Engineer: The target is a winged helix-turn-helix transcriptional regulator from Sphingobium, and the binder is a 67-residue minibinder.

Target sequence: MSLEMREWSRGSDTAGRDDNWPFIGSGIKTSAGTRMQGDSRQILAEKVQRFCALRQDGFDGIIHDAPFNLLIDMFLSECKGRRVSVGDACLASRAPQTTALRAIQMLVDDGTIERVGDASDNRRKLLLLTAKGREQIVRFIDRFAALGGF

Starting binder, our first template: SSIIRELIKFASILARMLEELIEEIIDADEDEDATKDKIFELIILSNAYINTAKEIIILIKKEIKEQ

Backbone model:
């Protein structure tokens, strides 16, 4: 059941074609035609992620920043076709493991991300953005760009 | 320093995003779930702003002390 969501079965391999990725539609811009991975949203999200990394000194117990860091990284991972394990998410949050796990649970409870699993335990511990979560991140990136972000 | 300048730019944009989101919440006549979603976003952005401001202050104090 759940492996079919992970197998990207549309290509018989792991998303062998990018033309059917729903969020790659942003990389295929309506204005000027097709853009593969150099989406302007991806570039801006990378800049935001670098700014978040600059705030490392003296931060402890920054639980709410862990959700923000995680969402940015999950968006970037989708842009790049990368799987996100719980372990990957903890590293991306830039917080201690217990804080990161709590942020993951907060985002799951809010419906922003979801856990994907099957009978294979490790494969079922992957995280995906929901449509709601993707909308939130895209909205953030678009507002950031409109306000002269970077 | 250039790091401080970049963080100030980042913080200023976050502050403007917060202002816009607050106005959106005040002006919207939406159901409880839609309002909760926007408040959740507001909390996340507010913490990002506060933590960016903290880092700016820490870095400025470091530069003053090292002069």
């Amino acid at each position: 059941m759940s492996l079919e969501m992970r197998e990207w079965s549309r290509g018989s391999d792991t998303a062998g074609r990018d033309d059917n990725w729903p969020f790659i539609g942003s990389g295929i811009k309506t204005s000027a035609g097709t853009r593969m991975q150099g989406d302007s949203r991806q570039i801006l999200a990378e800049k935001v992620q670098r700014f978040c990394a600059l705030r490392q000194d003296g931060f402890d117990g920054i639980i709410h920043d862990a959700p923000f860091n995680l969402l940015i990284d999950m968006f970037l991972s989708e842009c790049k076709g990368r799987r996100v394990s719980v372990g990957d998410a903890c590293l991306a949050s830039r917080a201690p493991q217990t804080t990161a796990l709590r942020a993951i649970q907060m985002l799951v409870d809010d419906g922003t991300i979801e856990r994907v699993g099957d009978a294979s335990d490790n494969r079922r511990k992957l995280l995906l953005l929901t449509a709601k979560g993707r909308e939130q991140i895209v909205r953030f990136i678009d507002r950031f760009a409109a306000l002269g972000g970077f | 320093s250039s790091i401080i300048r970049e963080l100030i730019k980042f913080a200023s944009i976050l502050a403007r995003m917060l202002e816009e989101l607050i106005e959106e919440i005040i002006d919207a006549d939406e159901d409880e779930d839609a309002t909760k979603d926007k408040i959740f976003e507001l909390i996340i952005l507010s913490n990002a702003y506060i933590n960016t401001a903290k880092e700016i202050i820490i870095l400025i104090k470091k530069e003053i002390k090292e002069q």

Poses and verdicts alike come out of a structure prediction model and its view of the interface, not out of a laboratory assay. Take F40->I + E55->Q first. Both residues sit on the binder's helix 2. What do they touch?

Analyst: Binder F40 lies against the target's M106, L107 and D110, while E55 rests on target R55 and F59. The double mutant underperforms the template in silico, so the template stays. The model gives no pose for it that we can trust, so new contacts can't be read. One plausible reason is that isoleucine, smaller and not aromatic, covers M106 and L107 less well, but the two mutations aren't separated.

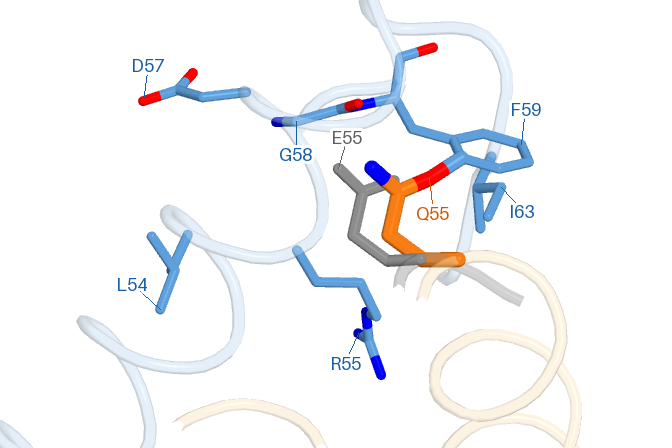
In this close-up of E55->Q, the old side chain is gray, the new one orange, and target residues including R55 and F59 are blue. Here and below, any dashes link polar atoms that lie close in one sampled model; some don't hold up in repeat predictions, and the text doesn't count them.

Engineer: Next is L7->W + N51->Y, one mutation on each helix. What is there beforehand?

Analyst: L7, on helix 1, only grazes target F51 and R55. N51, on helix 2, makes an H-bond to target D65. This mutant underperforms by a wide margin in silico, and the template is unchanged. Again there is no reliable pose. Both new side chains are much bulkier than the old ones, so crowding is a fair guess, though either could be responsible.

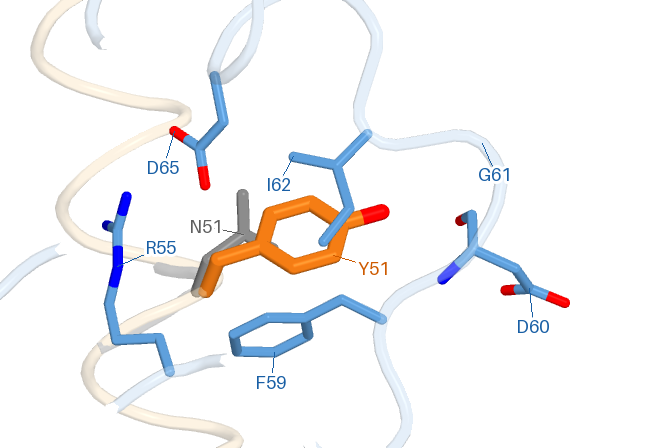
Close-up of N51->Y laid onto the earlier design's pose, with target R55, F59 and D65.

Engineer: What about K9->H + D37->Q? K9 is on helix 1 against target F150. D37, at the start of helix 2, has a salt bridge with target K132 but also sits near D110, a like charge.

Analyst: In silico the mutant performs on a par with the template, which we keep. H9 now makes only light contact with target F51 and G148, and Q37 rests on K132 and Q136. A neutral glutamine gives up the attraction to K132 but also the repulsion from D110, which may be why little changes overall.

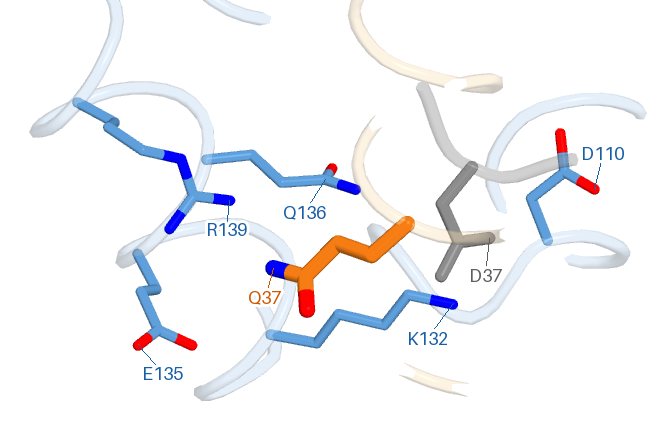
Close-up of D37->Q, with target D110, K132 and Q136.

Engineer: Now a triple: L14->K + E41->T + I44->K. What do the original side chains do?

Analyst: L14, on helix 1, packs against target F140. On helix 2, E41 pairs with target R139 and lies along Q136, and I44 nestles against P67 and F68. The mutant underperforms heavily in silico and is dropped. Its pose is too uncertain to interpret. Two greasy side chains become charged lysines where the target offers mostly greasy surface, a likely cost, but the loss can't be assigned to one mutation.

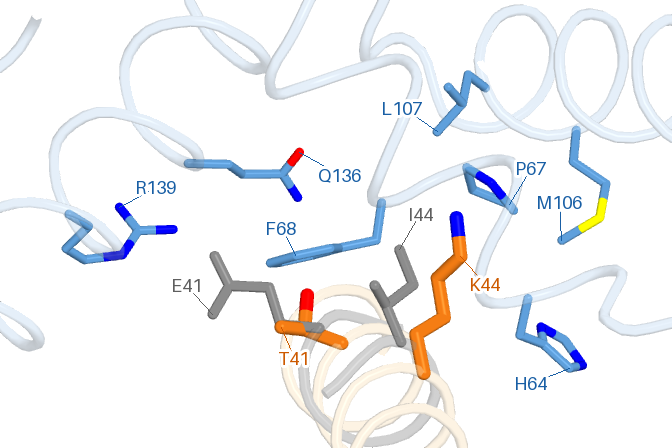
Close-up of I44->K and E41->T laid onto the earlier design's pose, with target P67, F68, Q136 and R139.

Engineer: And E6->H + L45->Y? E6 is on helix 1 by target F51; L45 is on helix 2 by target F140.

Analyst: The template outperforms this mutant in silico and remains in place. No dependable pose comes back, so the contacts don't explain the result. Tyrosine is larger and more polar than leucine, which may suit the spot beside F140 poorly; the effect of H6 is unknown.

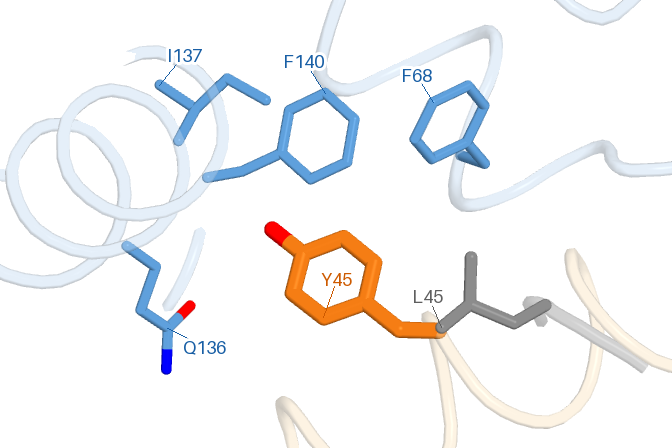
Close-up of L45->Y, with target F68, Q136 and F140.

Engineer: Then four at once: L14->P + R16->F + D37->N + E55->L.

Analyst: Beforehand, L14 covers target F140, R16 lies on L147, D37 holds its salt bridge with K132, and E55 touches R55 and F59. With all four changed, the mutant falls far short of the template in silico, and none is carried forward. The pose can't be trusted. Proline tends to kink or break a helix, and position 14 is inside helix 1, so it is a natural suspect, though not a proven one.

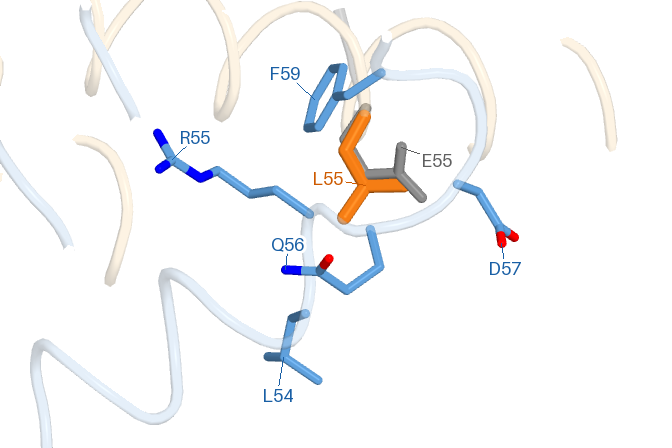
Close-up of E55->L laid onto the earlier design's pose, with target L54, R55 and F59.

Engineer: Consider E20->Q + E23->Q, both on helix 1. Does either glutamate matter to the target?

Analyst: E20 lies against target L147; E23 has no lasting contact. The mutant outperforms the template in silico, so Q20 and Q23 enter the new template. Q20 still touches L147 and Q23 still touches nothing. Elsewhere F40 reaches target T112, E55 gains an H-bond to the backbone of G58, and N51 loses its H-bond to D65. These small shifts don't clearly explain the gain. Less crowding of negative charge along the binder's own helix is one possibility.

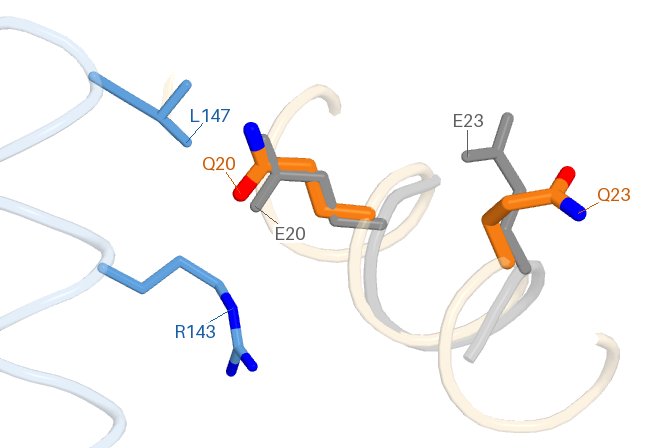
Close-up of E20->Q and E23->Q, with target R143 and L147.

Engineer: On that template, what happens with L7->Q + F40->Y? L7 now packs on target L54, and F40 on M106, L107, D110 and T112.

Analyst: It underperforms by a large margin in silico, and the template holds. There is no pose worth reading. Both mutations add polarity beside greasy target residues, which probably costs more than it returns, but they are tested only together.

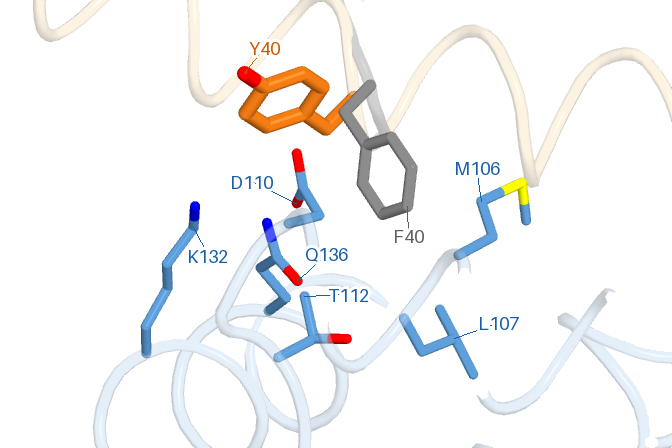
Close-up of F40->Y laid onto the earlier design's pose, with target M106, L107, D110 and T112.

Engineer: Another set of four: I3->R + K9->F + I13->V on helix 1, and I44->L on helix 2. What are the old contacts?

Analyst: I3 has no steady contact. K9 lies on target F150, I13 on F144, and I44 on F68. This mutant outperforms the template in silico, and all four mutations are kept. R3 now makes an H-bond to the backbone of target L54, F9 covers F51 and F150, and V13 meets F144, L147 and G148. L44 only skims P67 and L71. An aromatic ring at position 9 should suit its aromatic neighbors better than a lysine does, but the credit belongs to the group.

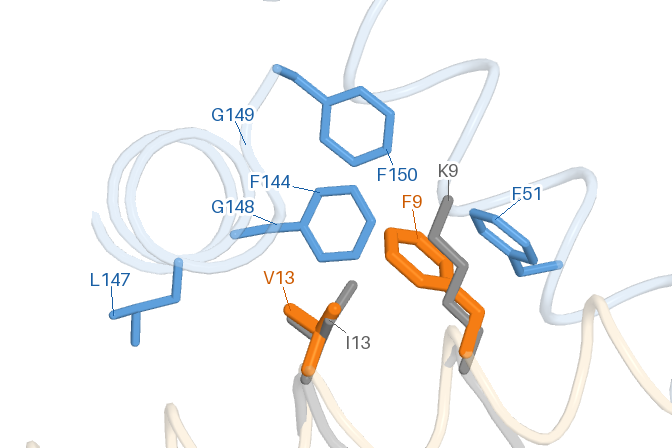
Close-up of I13->V and K9->F, with target F51, F144, L147, G148 and F150.

Engineer: Now a single mutation, E55->A, near the end of helix 2. E55 currently touches target R55 and Q56 and makes an H-bond to the backbone of Q56. What does trimming it do?

Analyst: The mutant outperforms the template in silico, and here the credit is clear: A55 alone makes the difference, and it is carried forward. It keeps its contact with R55. Around it, L7 now reaches R55, L59 packs on F59, and R3 adds an H-bond to the backbone of D57, while F10 lets go of V48 and C52. A small side chain may simply let its neighbors settle closer.

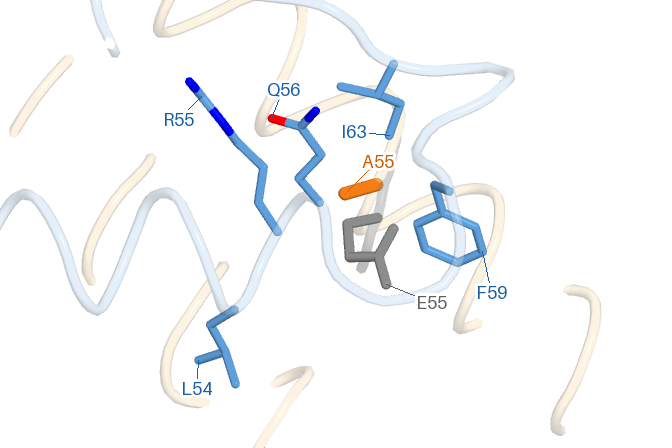
Close-up of E55->A, with target R55, Q56 and F59.

Engineer: With A55 in place, try R3->L + Q20->M + D37->Y + F40->N.

Analyst: In the template, R3 has its backbone H-bonds to target L54 and D57, Q20 has an H-bond to R143, D37 pairs with K132, and F40 covers M106, L107 and D110. The mutant underperforms badly in silico, so the template stands. This time the pose is readable. Y37 gains H-bonds to R139 and to the backbone of Q136, yet N40 keeps only D110, through an H-bond. Losing the greasy cover over M106 and L107 is a likely part of the cost.

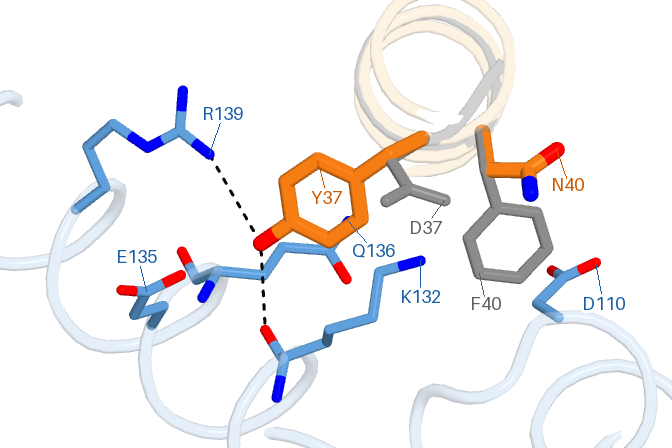
Close-up of D37->Y and F40->N, the old binder laid onto the new pose, with target D110, K132, Q136 and R139.

Engineer: What about R3->I + Q20->E + A55->E? That restores the starting residue at all three positions.

Analyst: Before the change, R3 and Q20 make the H-bonds just described, and A55 rests on target R55. The reverted mutant underperforms by a wide margin in silico and is set aside. I3 touches nothing steadily, E55 still meets R55, and E20 forms a salt bridge with R143. That added charge pair doesn't rescue the design. The lost R3 H-bonds may contribute, but the three effects aren't separated.

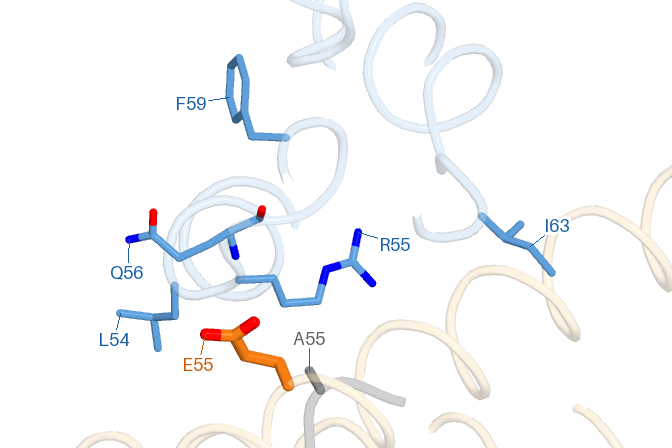
Close-up of A55->E, with target R55, Q56 and F59.

Engineer: Next, E6->L + M17->V on helix 1 and N51->A on helix 2.

Analyst: E6 lies against target L54. M17 touches F140, R143, F144 and L147. N51 packs on R55 and I63, with an H-bond to the backbone of H64. The mutant outperforms the template in silico, and all three mutations join it. L6 now covers W21, F51 and L54; V17 keeps F140, R143 and L147; A51 sits on R55 and D65. Swapping a charged side chain for a greasy one beside W21 and F51 is a sensible source of the gain, though not an isolated one.

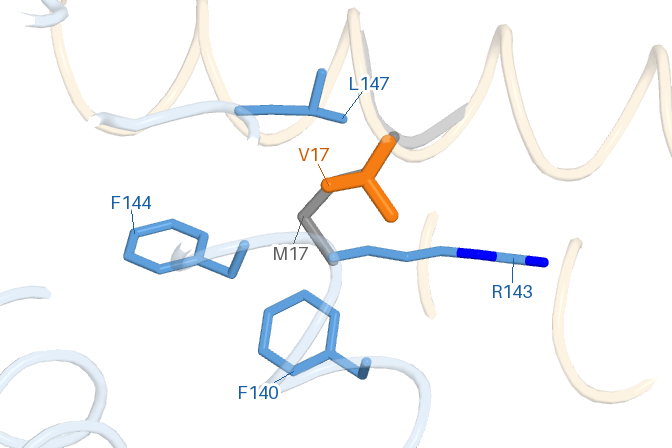
Close-up of M17->V, the old binder laid onto the new pose, with target F140, R143, F144 and L147.

Engineer: And E63->D, far along helix 2?

Analyst: E63 has no steady contact with the target, and neither does D63. The mutant matches the template in silico, so the template isn't replaced. Only F10's contact with target C52 drops out. The charge is the same and the site is away from the interface, so a flat result is unsurprising.

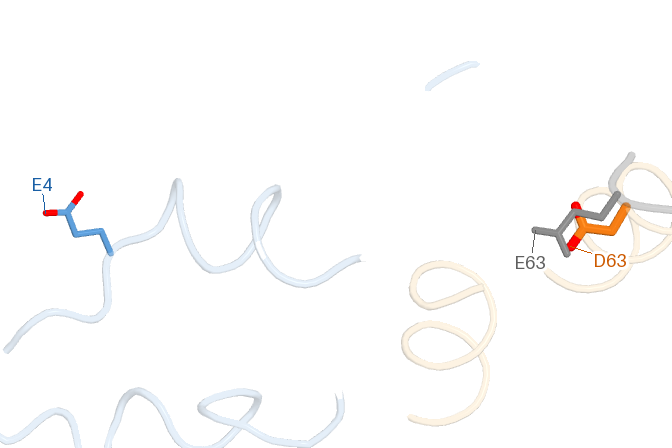
Close-up of E63->D, with target E4.

Engineer: Then F10->Y + E24->L, both on helix 1.

Analyst: F10 is buried among target V48, F51, C52 and F144, and E24 has a salt bridge with R143. The mutant lags far behind the template in silico and isn't kept. The model settles on no clear pose. Leucine can't pair with R143, which may hurt, but tyrosine's added polarity could matter as much.

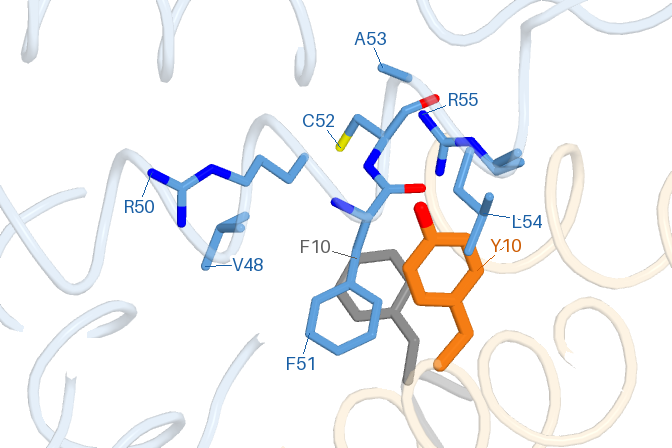
Close-up of F10->Y laid onto the earlier design's pose, with target V48, F51 and C52.

Engineer: S12->T + L44->G?

Analyst: S12 faces no target residue steadily; L44 packs on target P67 and L107. The mutant underperforms in silico, and the template survives. T12 still touches nothing, and G44 loses both contacts. Glycine has no side chain to fill that space, the likeliest reason.

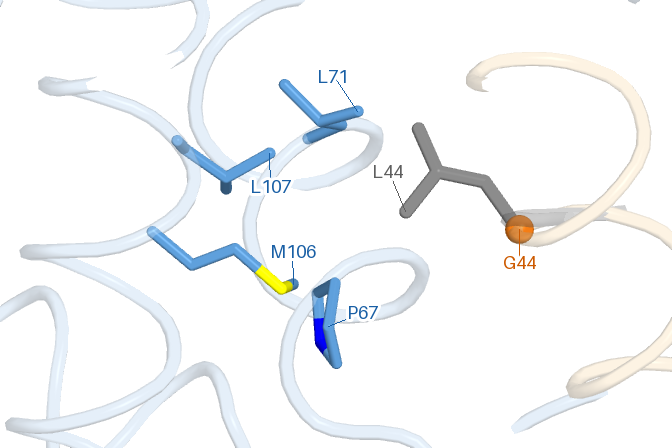
Close-up of L44->G, with target P67, L71, M106 and L107.

Engineer: So which design is best overall?

Analyst: The template as it now stands, which outperforms the starting design by a large margin in silico.

Final binder: SSRIRLLIFFASVLARVLEQLIQEIIDADEDEDATKDKIFELILLSNAYIATAKAIIILIKKEIKEQ

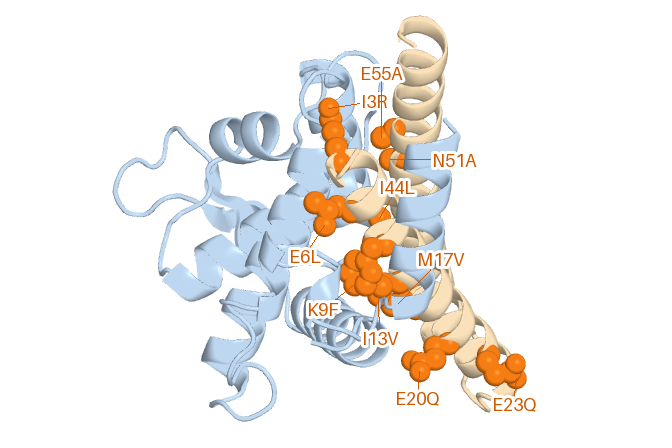
The whole final complex, with the target pale blue, the binder pale orange, and the side chains that differ from the start as orange spheres.

Engineer: What does this target want from a binder?

Analyst: The predictions favor a greasy helix 1: L6, F9, F10, V13, L14 and V17 lying over target W21, F51, F140, F144, L147 and F150. On helix 2 they favor phenylalanine at 40, since isoleucine, tyrosine and asparagine all appear in losing mutants, and a mid-sized greasy residue at 44, where lysine and glycine fare poorly in theirs. Charge belongs at the rim: E24 with target R143, E41 with R139, and R3 on the backbone of L54 and D57. D37 pairs with K132, but glutamine seems tolerated there.

Near target R55, they favor small side chains. A55 is the one isolated gain, and A51 arrives in a winning group. Avoid bulk there, polar or charged groups in the greasy patches, and proline within helix 1. Most of these lessons rest on combined mutations, so they are leads to test one at a time.